# Mutating a minibinder against a Streptomyces DUF6415 protein

The target was a DUF6415 family natural product biosynthesis protein from Streptomyces.

Target sequence: MSTTARGIPDAEAGALPIDLAVMREAAARMPAEGGGAPLSDEDLETLRLQLREHLALLVPAVEAAADGLPEGGEARRSARAFVFAARAHLRLGRGDTRLVRLSVVRKLADSVRTLCGHLERMAAS

Starting minibinder sequence: MRRYLVPRNPSSNTVEAIDLDRNRLALEYDPETGEVLYEDGISAEVVRAAARRIDPEKGYVVIEA

Predicted structure:
């Protein structure tokens, strides 16, 4: 008779393994406003690939969570805008010059930090 | 002519344009200082004008230049 389940879902079967602390630590190697230790071109490429792997998990997770938000609401619109930006950044190759390589990695790191924040906020509803 | 994606990116302090045909960063500039950090194939002036036309519901604009 009573089928109402209250509170937090008991199982997230099929949920992707998202570890926000790990993903944020990777992004912290490329701070948003500069700073941070200089990275070799080899380390930049390693970090670029790592951040791309994190975004591959974050993008569908944030998109799925956003689909559960009110249609026409600012929160859903915001989450979808950041997902779109992350997908745009995933199109970028490594870059032909060090200046561009740094910029590409910074954009990926920004996207990882942002999407981690969206997931955390949506989970804390 | 090349196609450029100019996304709204609220997480960044810079304005960017992405070359959709080559999948490369084409422009990045700081809108507060006007400093052009990178420019290859499209000018900051063109991208700035395009960024002003971004529909808030869409969150991006595609331009040809």
């Amino acid at each position: 008779m009573s089928t109402t389940a209250r509170g937090i879902p008991d199982a997230e079967a099929g949920a992707l393994p998202i570890d926000l602390a790990v993903m944020r630590e990777a992004a912290a190697r490329m701070p948003a406003e500069g700073g941070g230790a200089p990275l070799s071109d080899e380390d930049l490429e390693t970090l670029r690939l790592q951040l791309r792997e994190h975004l591959a998990l974050l993008v569908p997770a944030v998109e799925a969570a956003a689909d559960g938000l009110p249609e026409g609401g600012e929160a859903r619109r915001s989450a979808r805008a950041f997902v779109f930006a992350a997908r745009a950044h995933l199109r970028l190759g490594r870059g032909d010059t060090r200046l561009v390589r740094l910029s590409v990695v910074r954009k990926l790191a920004d996207s990882v930090r942002t999407l981690c924040g969206h997931l955390e906020r949506m989970a804390a509803s | 002519m090349r196609r450029y994606l100019v996304p709204r990116n609220p997480s960044s302090n810079t304005v960017e344009a992405i070359d959709l045909d080559r999948n490369r960063l084409a422009l990045e500039y700081d809108p507060e200082t006007g400093e052009v950090l990178y420019e290859d194939g499209i000018s900051a002036e063109v991208v700035r004008a395009a960024a002003r036309r971004i529909d808030p519901e869409k969150g991006y604009v595609v331009i040809e230049a």

All structures described here, and every gain, loss or lack of change in binding, were computed rather than measured.

Trial 1. The mutations R24N and Y60P were made in the starting design, the first incumbent, where binder R24 formed a salt bridge with target D96 and binder Y60 rested against target F84. Modeling suggested that the pair greatly loosened binding, and it was discarded. No reliable bound arrangement emerged. Asparagine lacks the charge for a salt bridge and proline has no aromatic ring, so either loss could have been responsible.

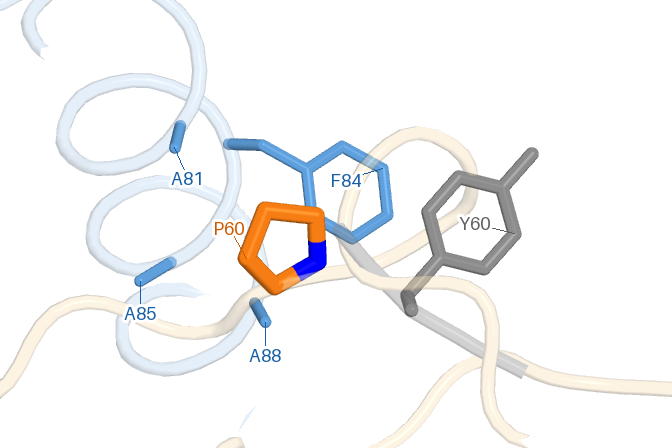
Y60P laid onto the earlier design's pose near target A81, F84, A85 and A88, with the old side chain gray, the new one orange and target residues blue. Dashes in these pictures mark polar contacts in a single prediction; only those that persist from model to model count as bonds in the text.

Trial 2. N23D was combined with L37K. In the binder's third strand, N23 lay against target R91 and hydrogen-bonded to it, while L37, in the fourth, only grazed target L99. The computed outcome was positive for binding, and the variant became the incumbent. D23 formed a salt bridge with R91 and preserved a backbone hydrogen bond to target G93, while K37 remained marginal. Elsewhere, binder P10 gained contact with target A81 and binder S11 lost contact with target T114. The new charge pair may have helped, but neither mutation was tested alone.

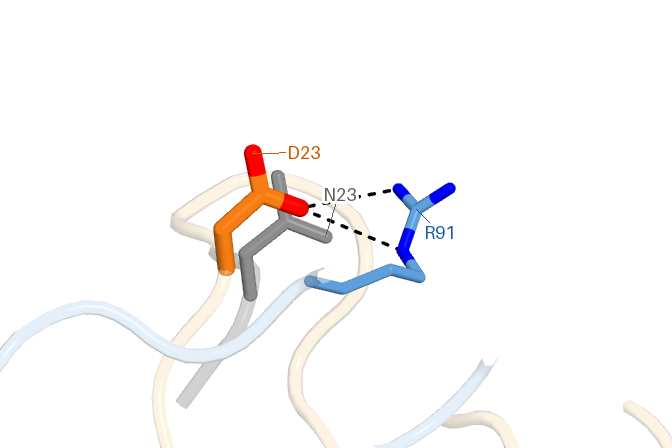
N23D beside target R91.

Trial 3. D23H replaced the binder aspartate that paired with target R91. Weaker binding was computed, so D23 stayed. Histidine kept the backbone bond to target G93 but no longer engaged R91, and the backbone of binder L20 also lost its hydrogen bond to that arginine. A compact, oxygen-bearing side chain at position 23 probably helped to hold R91 where both binder residues could reach it.

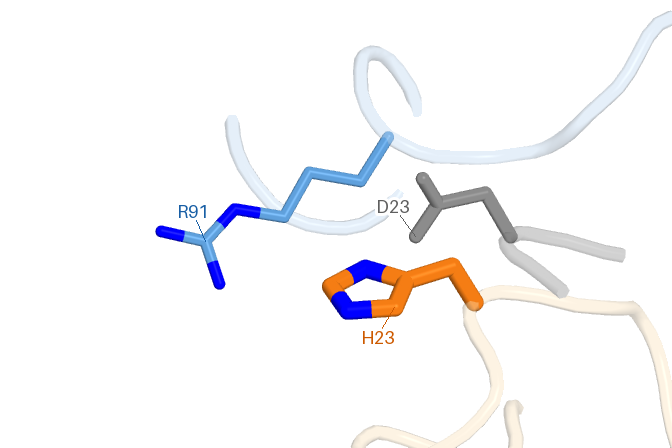
D23H beside target R91.

Trial 4. Y38E altered a tyrosine in the binder's fourth strand that leaned on target V100. The mutation left the predicted hold on the target far looser than the incumbent's and was dropped. Glutamate still reached V100, but the binder shifted: its K37 settled against target L99, while its N9, P10 and S11 lost contacts with target H89, A81 and F82, respectively. A carboxylate was probably a poor partner for the nonpolar surface around V100.

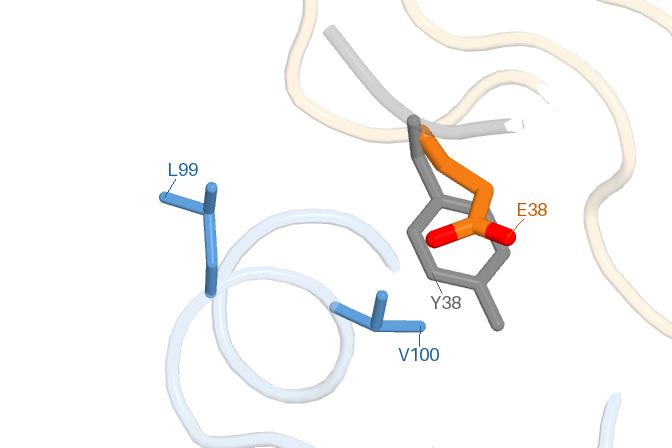
Y38E with target L99 and V100.

Trial 5. I18F changed a residue in the binder's second strand that nestled against target A88 and L92. The model suggested much looser binding than for the incumbent, and I18 was retained. The variant could not be placed on the target with confidence. The rigid phenyl ring was probably too large for the space beside the target helix.

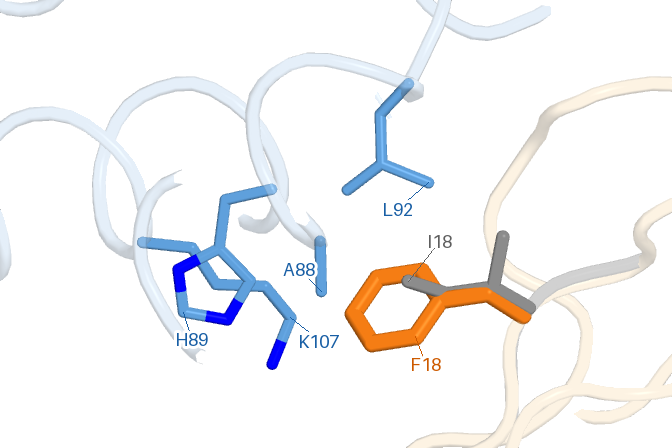
I18F laid onto the earlier design's pose, with target A88, H89, L92 and K107.

Trial 6. D23L and R24H changed neighboring binder residues that formed salt bridges with target R91 and D96, respectively. Against the incumbent, the computed outcome was strongly negative for binding, and neither mutation was kept. There was no dependable complex to inspect. Leucine is uncharged and histidine mostly so at neutral pH, so both bridges were presumably forfeited, although their separate costs remained unknown.

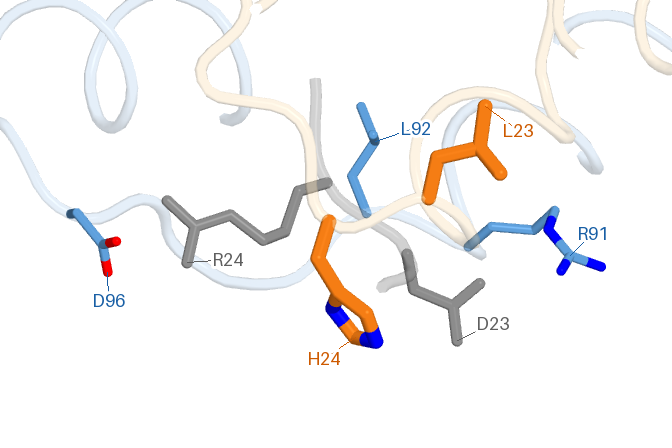
D23L and R24H laid onto the earlier design's pose, with target R91, L92 and D96.

Trial 7. E57R reversed the charge of a binder loop residue that just brushed target R77. The calculation gave weaker binding, and the incumbent stood. R57 found no lasting partner. Binder S11 gained a hydrogen bond to target T114, but binder N9 lost its bond to target H89 and binder P10 lost contact with target A81. Repulsion from R77 was a possible cause, though so faint a contact explained little.

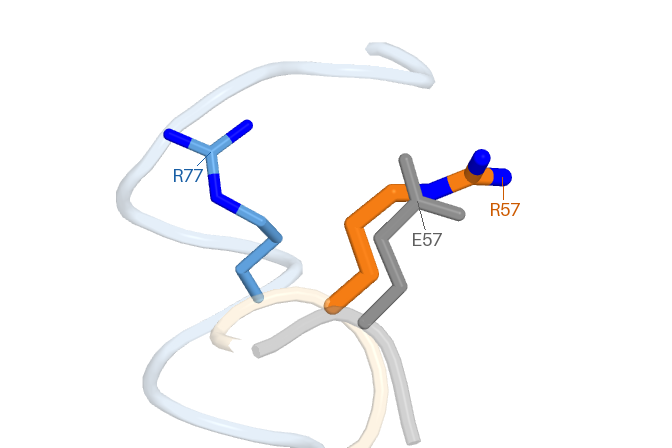
E57R near target R77.

Trial 8. P10L replaced a binder loop proline that sat against target A81 and F82. It left the modeled hold looser than the incumbent's and was set aside. Of those two partners, leucine retained only F82, and binder N9 and S11 lost their contacts with target H89 and F82, respectively. Proline restricts the backbone, and it may have fixed the loop in a shape that presented its neighbors to the target.

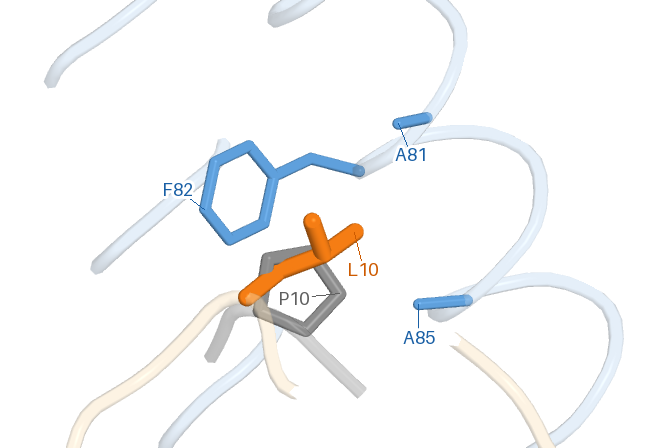
P10L with target A81, F82 and A85.

Trial 9. S11V changed the next residue of that binder loop, a serine touching target F82 and D110. The modeled complex suggested tighter binding, making this variant the incumbent. Valine kept both partners, and binder P10, L25 and Y38 gained contacts with target A85, L92 and S103, respectively. P10 drew away from target A81, and hydrogen bonds from binder N9 to target H89 and binder E28 to target S103 disappeared. A branched nonpolar side chain probably suited the F82 ring better than a hydroxyl did.

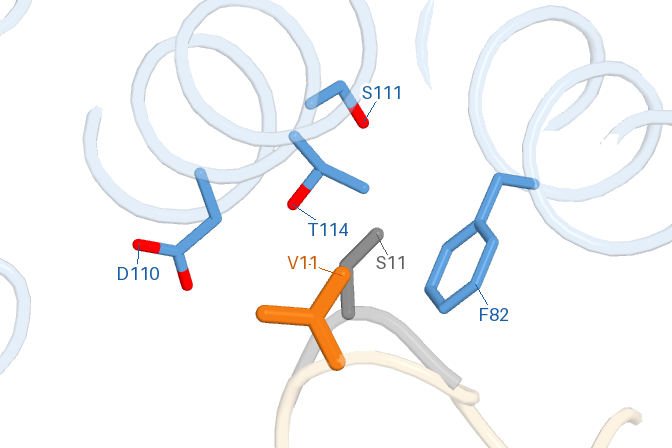
S11V with target F82, D110, S111 and T114.

Trial 10. P10N replaced the binder proline, which now rested on target F82 and A85. The computed effect on binding was strongly negative, and the incumbent remained. No credible binding position was found. Like leucine, asparagine would have freed the backbone, but it also offered less nonpolar surface, which may explain its larger penalty.

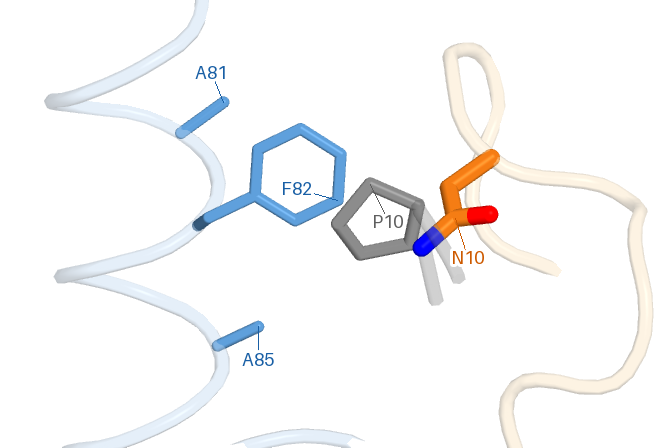
P10N laid onto the earlier design's pose, with target A81, F82 and A85.

Trial 11. D23Q and E28R altered two acidic residues in the binder's third strand, which paired with target R91 and K107, respectively. Far weaker binding was computed, and both were rejected. The prediction did not settle on a trustworthy complex. Arginine could have repelled K107, and glutamine could have been too long to engage R91, but the trial did not separate these effects.

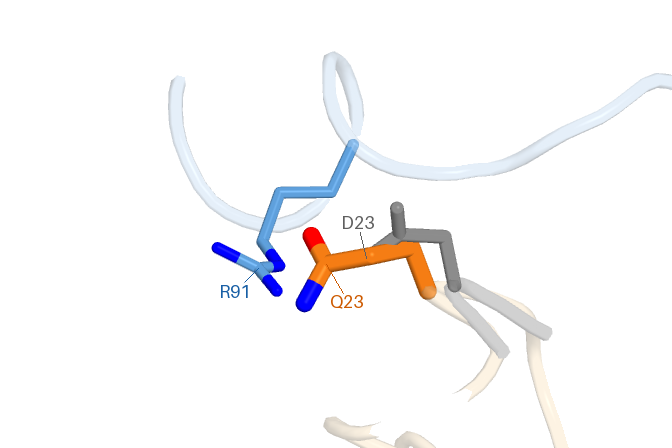
D23Q laid onto the earlier design's pose beside target R91.

Trial 12. V11A was paired with K37E. Binder V11 lay against target F82 and D110, while binder K37 only skimmed target L99. The pair left the predicted hold much looser, so the incumbent was kept. Alanine scarcely reached valine's partners, and E37 stayed peripheral. The binder shifted, losing contacts from its P10, L25 and Y38 to target A85, L92 and L99, respectively. Lost bulk at position 11 was a plausible cause, though the charge reversal could also have contributed.

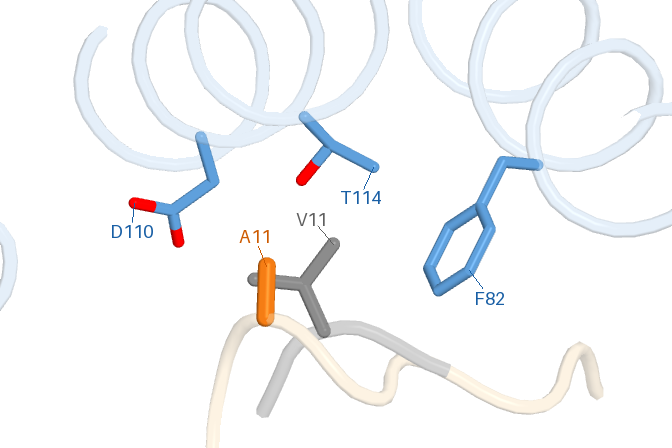
V11A with target F82, D110 and T114.

Trial 13. P7F was combined with D23N, a return to the starting residue. P7, in the binder's first strand, hardly reached target F84, and binder D23 formed the salt bridge with target R91. The modeled complex suggested that the pair tightened binding, and both entered the incumbent. F7 spread across target F84, A85 and A88, while N23 exchanged the salt bridge for a hydrogen bond. Among other adjustments, binder P10 regained target A81, and binder D40 no longer sat near the like charge of target D96. Fuller coverage of the nonpolar helix face was a likely reason, although neither mutation was isolated.

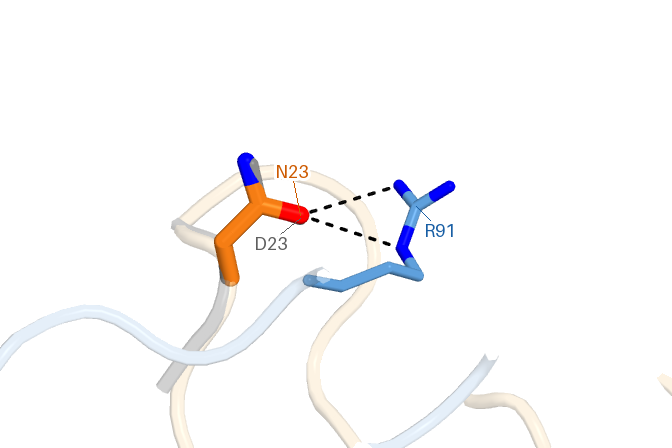
D23N beside target R91.

Trial 14. R24K and Y38L changed the binder residues that paired with target D96 and leaned on target V100, respectively. The computed outcome was about flat for binding, and the incumbent stayed. Lysine preserved the salt bridge, and leucine lay against target L99 instead of V100. Positive charge at position 24 and nonpolar bulk at position 38 appeared to matter more than the exact residues.

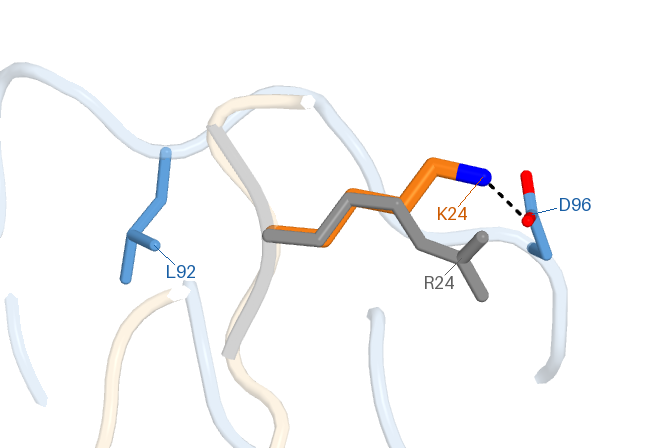
R24K with target L92 and D96.

Trial 15. I18L substituted an isomer for the binder isoleucine lying against target A88 and L92. Essentially unaltered binding was computed, and the mutation was not carried forward. Leucine kept both contacts. Taken with I18F, this suggested that the site tolerated different branching more readily than added bulk.

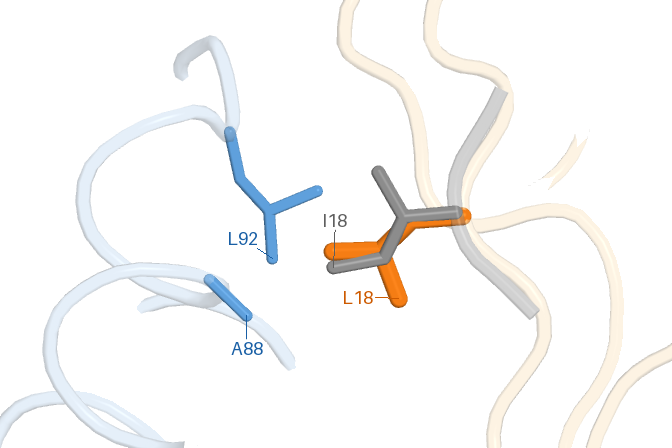
I18L with target A88 and L92.

Trial 16. E28D shortened the binder side chain that formed a salt bridge with target K107. It left the predicted hold about as it was, and the incumbent kept E28. Aspartate made the same bridge, probably because the flexible lysine could accommodate either length.

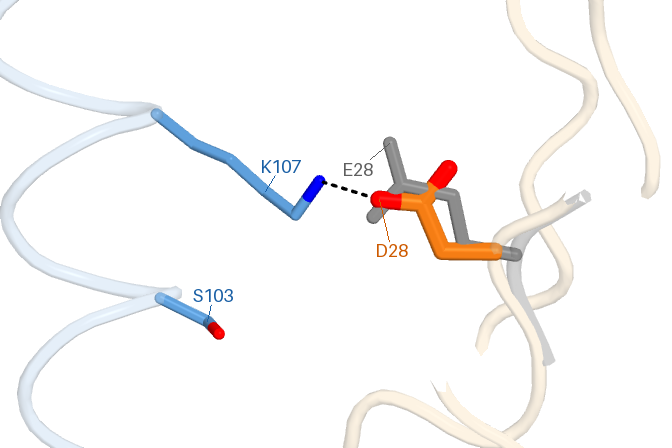
E28D with target S103 and K107.

The best design overall came from trial 13 and was predicted to bind far better than the start. It carried P7F, S11V and L37K, with position 23 restored to asparagine.

Final sequence: MRRYLVFRNPVSNTVEAIDLDRNRLALEYDPETGEVKYEDGISAEVVRAAARRIDPEKGYVVIEA

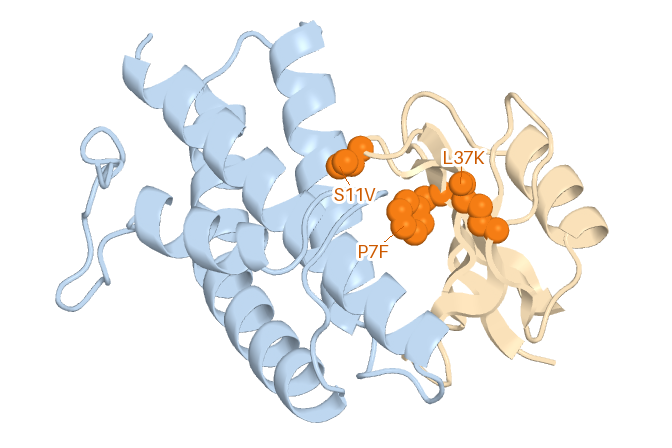
The whole final complex, with the target pale blue, the binder pale orange and side chains that differ from the start as orange spheres.

The predictions favored a binder that covered the target's nonpolar surface from A81 to L92. In the binder, this meant phenylalanine at position 7 (tested only alongside D23N), proline at 10, valine at 11 and isoleucine or leucine at 18, with L5 and Y60 adding contacts to target F84. Tyrosine or leucine at binder position 38 suited the patch at target L99 and V100.

Around these contacts, the predictions favored matched polar groups: asparagine or aspartate at binder position 23 for target R91, arginine or lysine at 24 for target D96, and either acidic residue at 28, alongside the unvaried E16, for target K107. They argued against replacing P10, placing an aromatic ring at 18, or putting glutamate at 38 or arginine at 57. On the less direct evidence of paired mutations, they also disfavored shrinking V11 to alanine, removing the positive charge at 24 and reversing the charge at 28.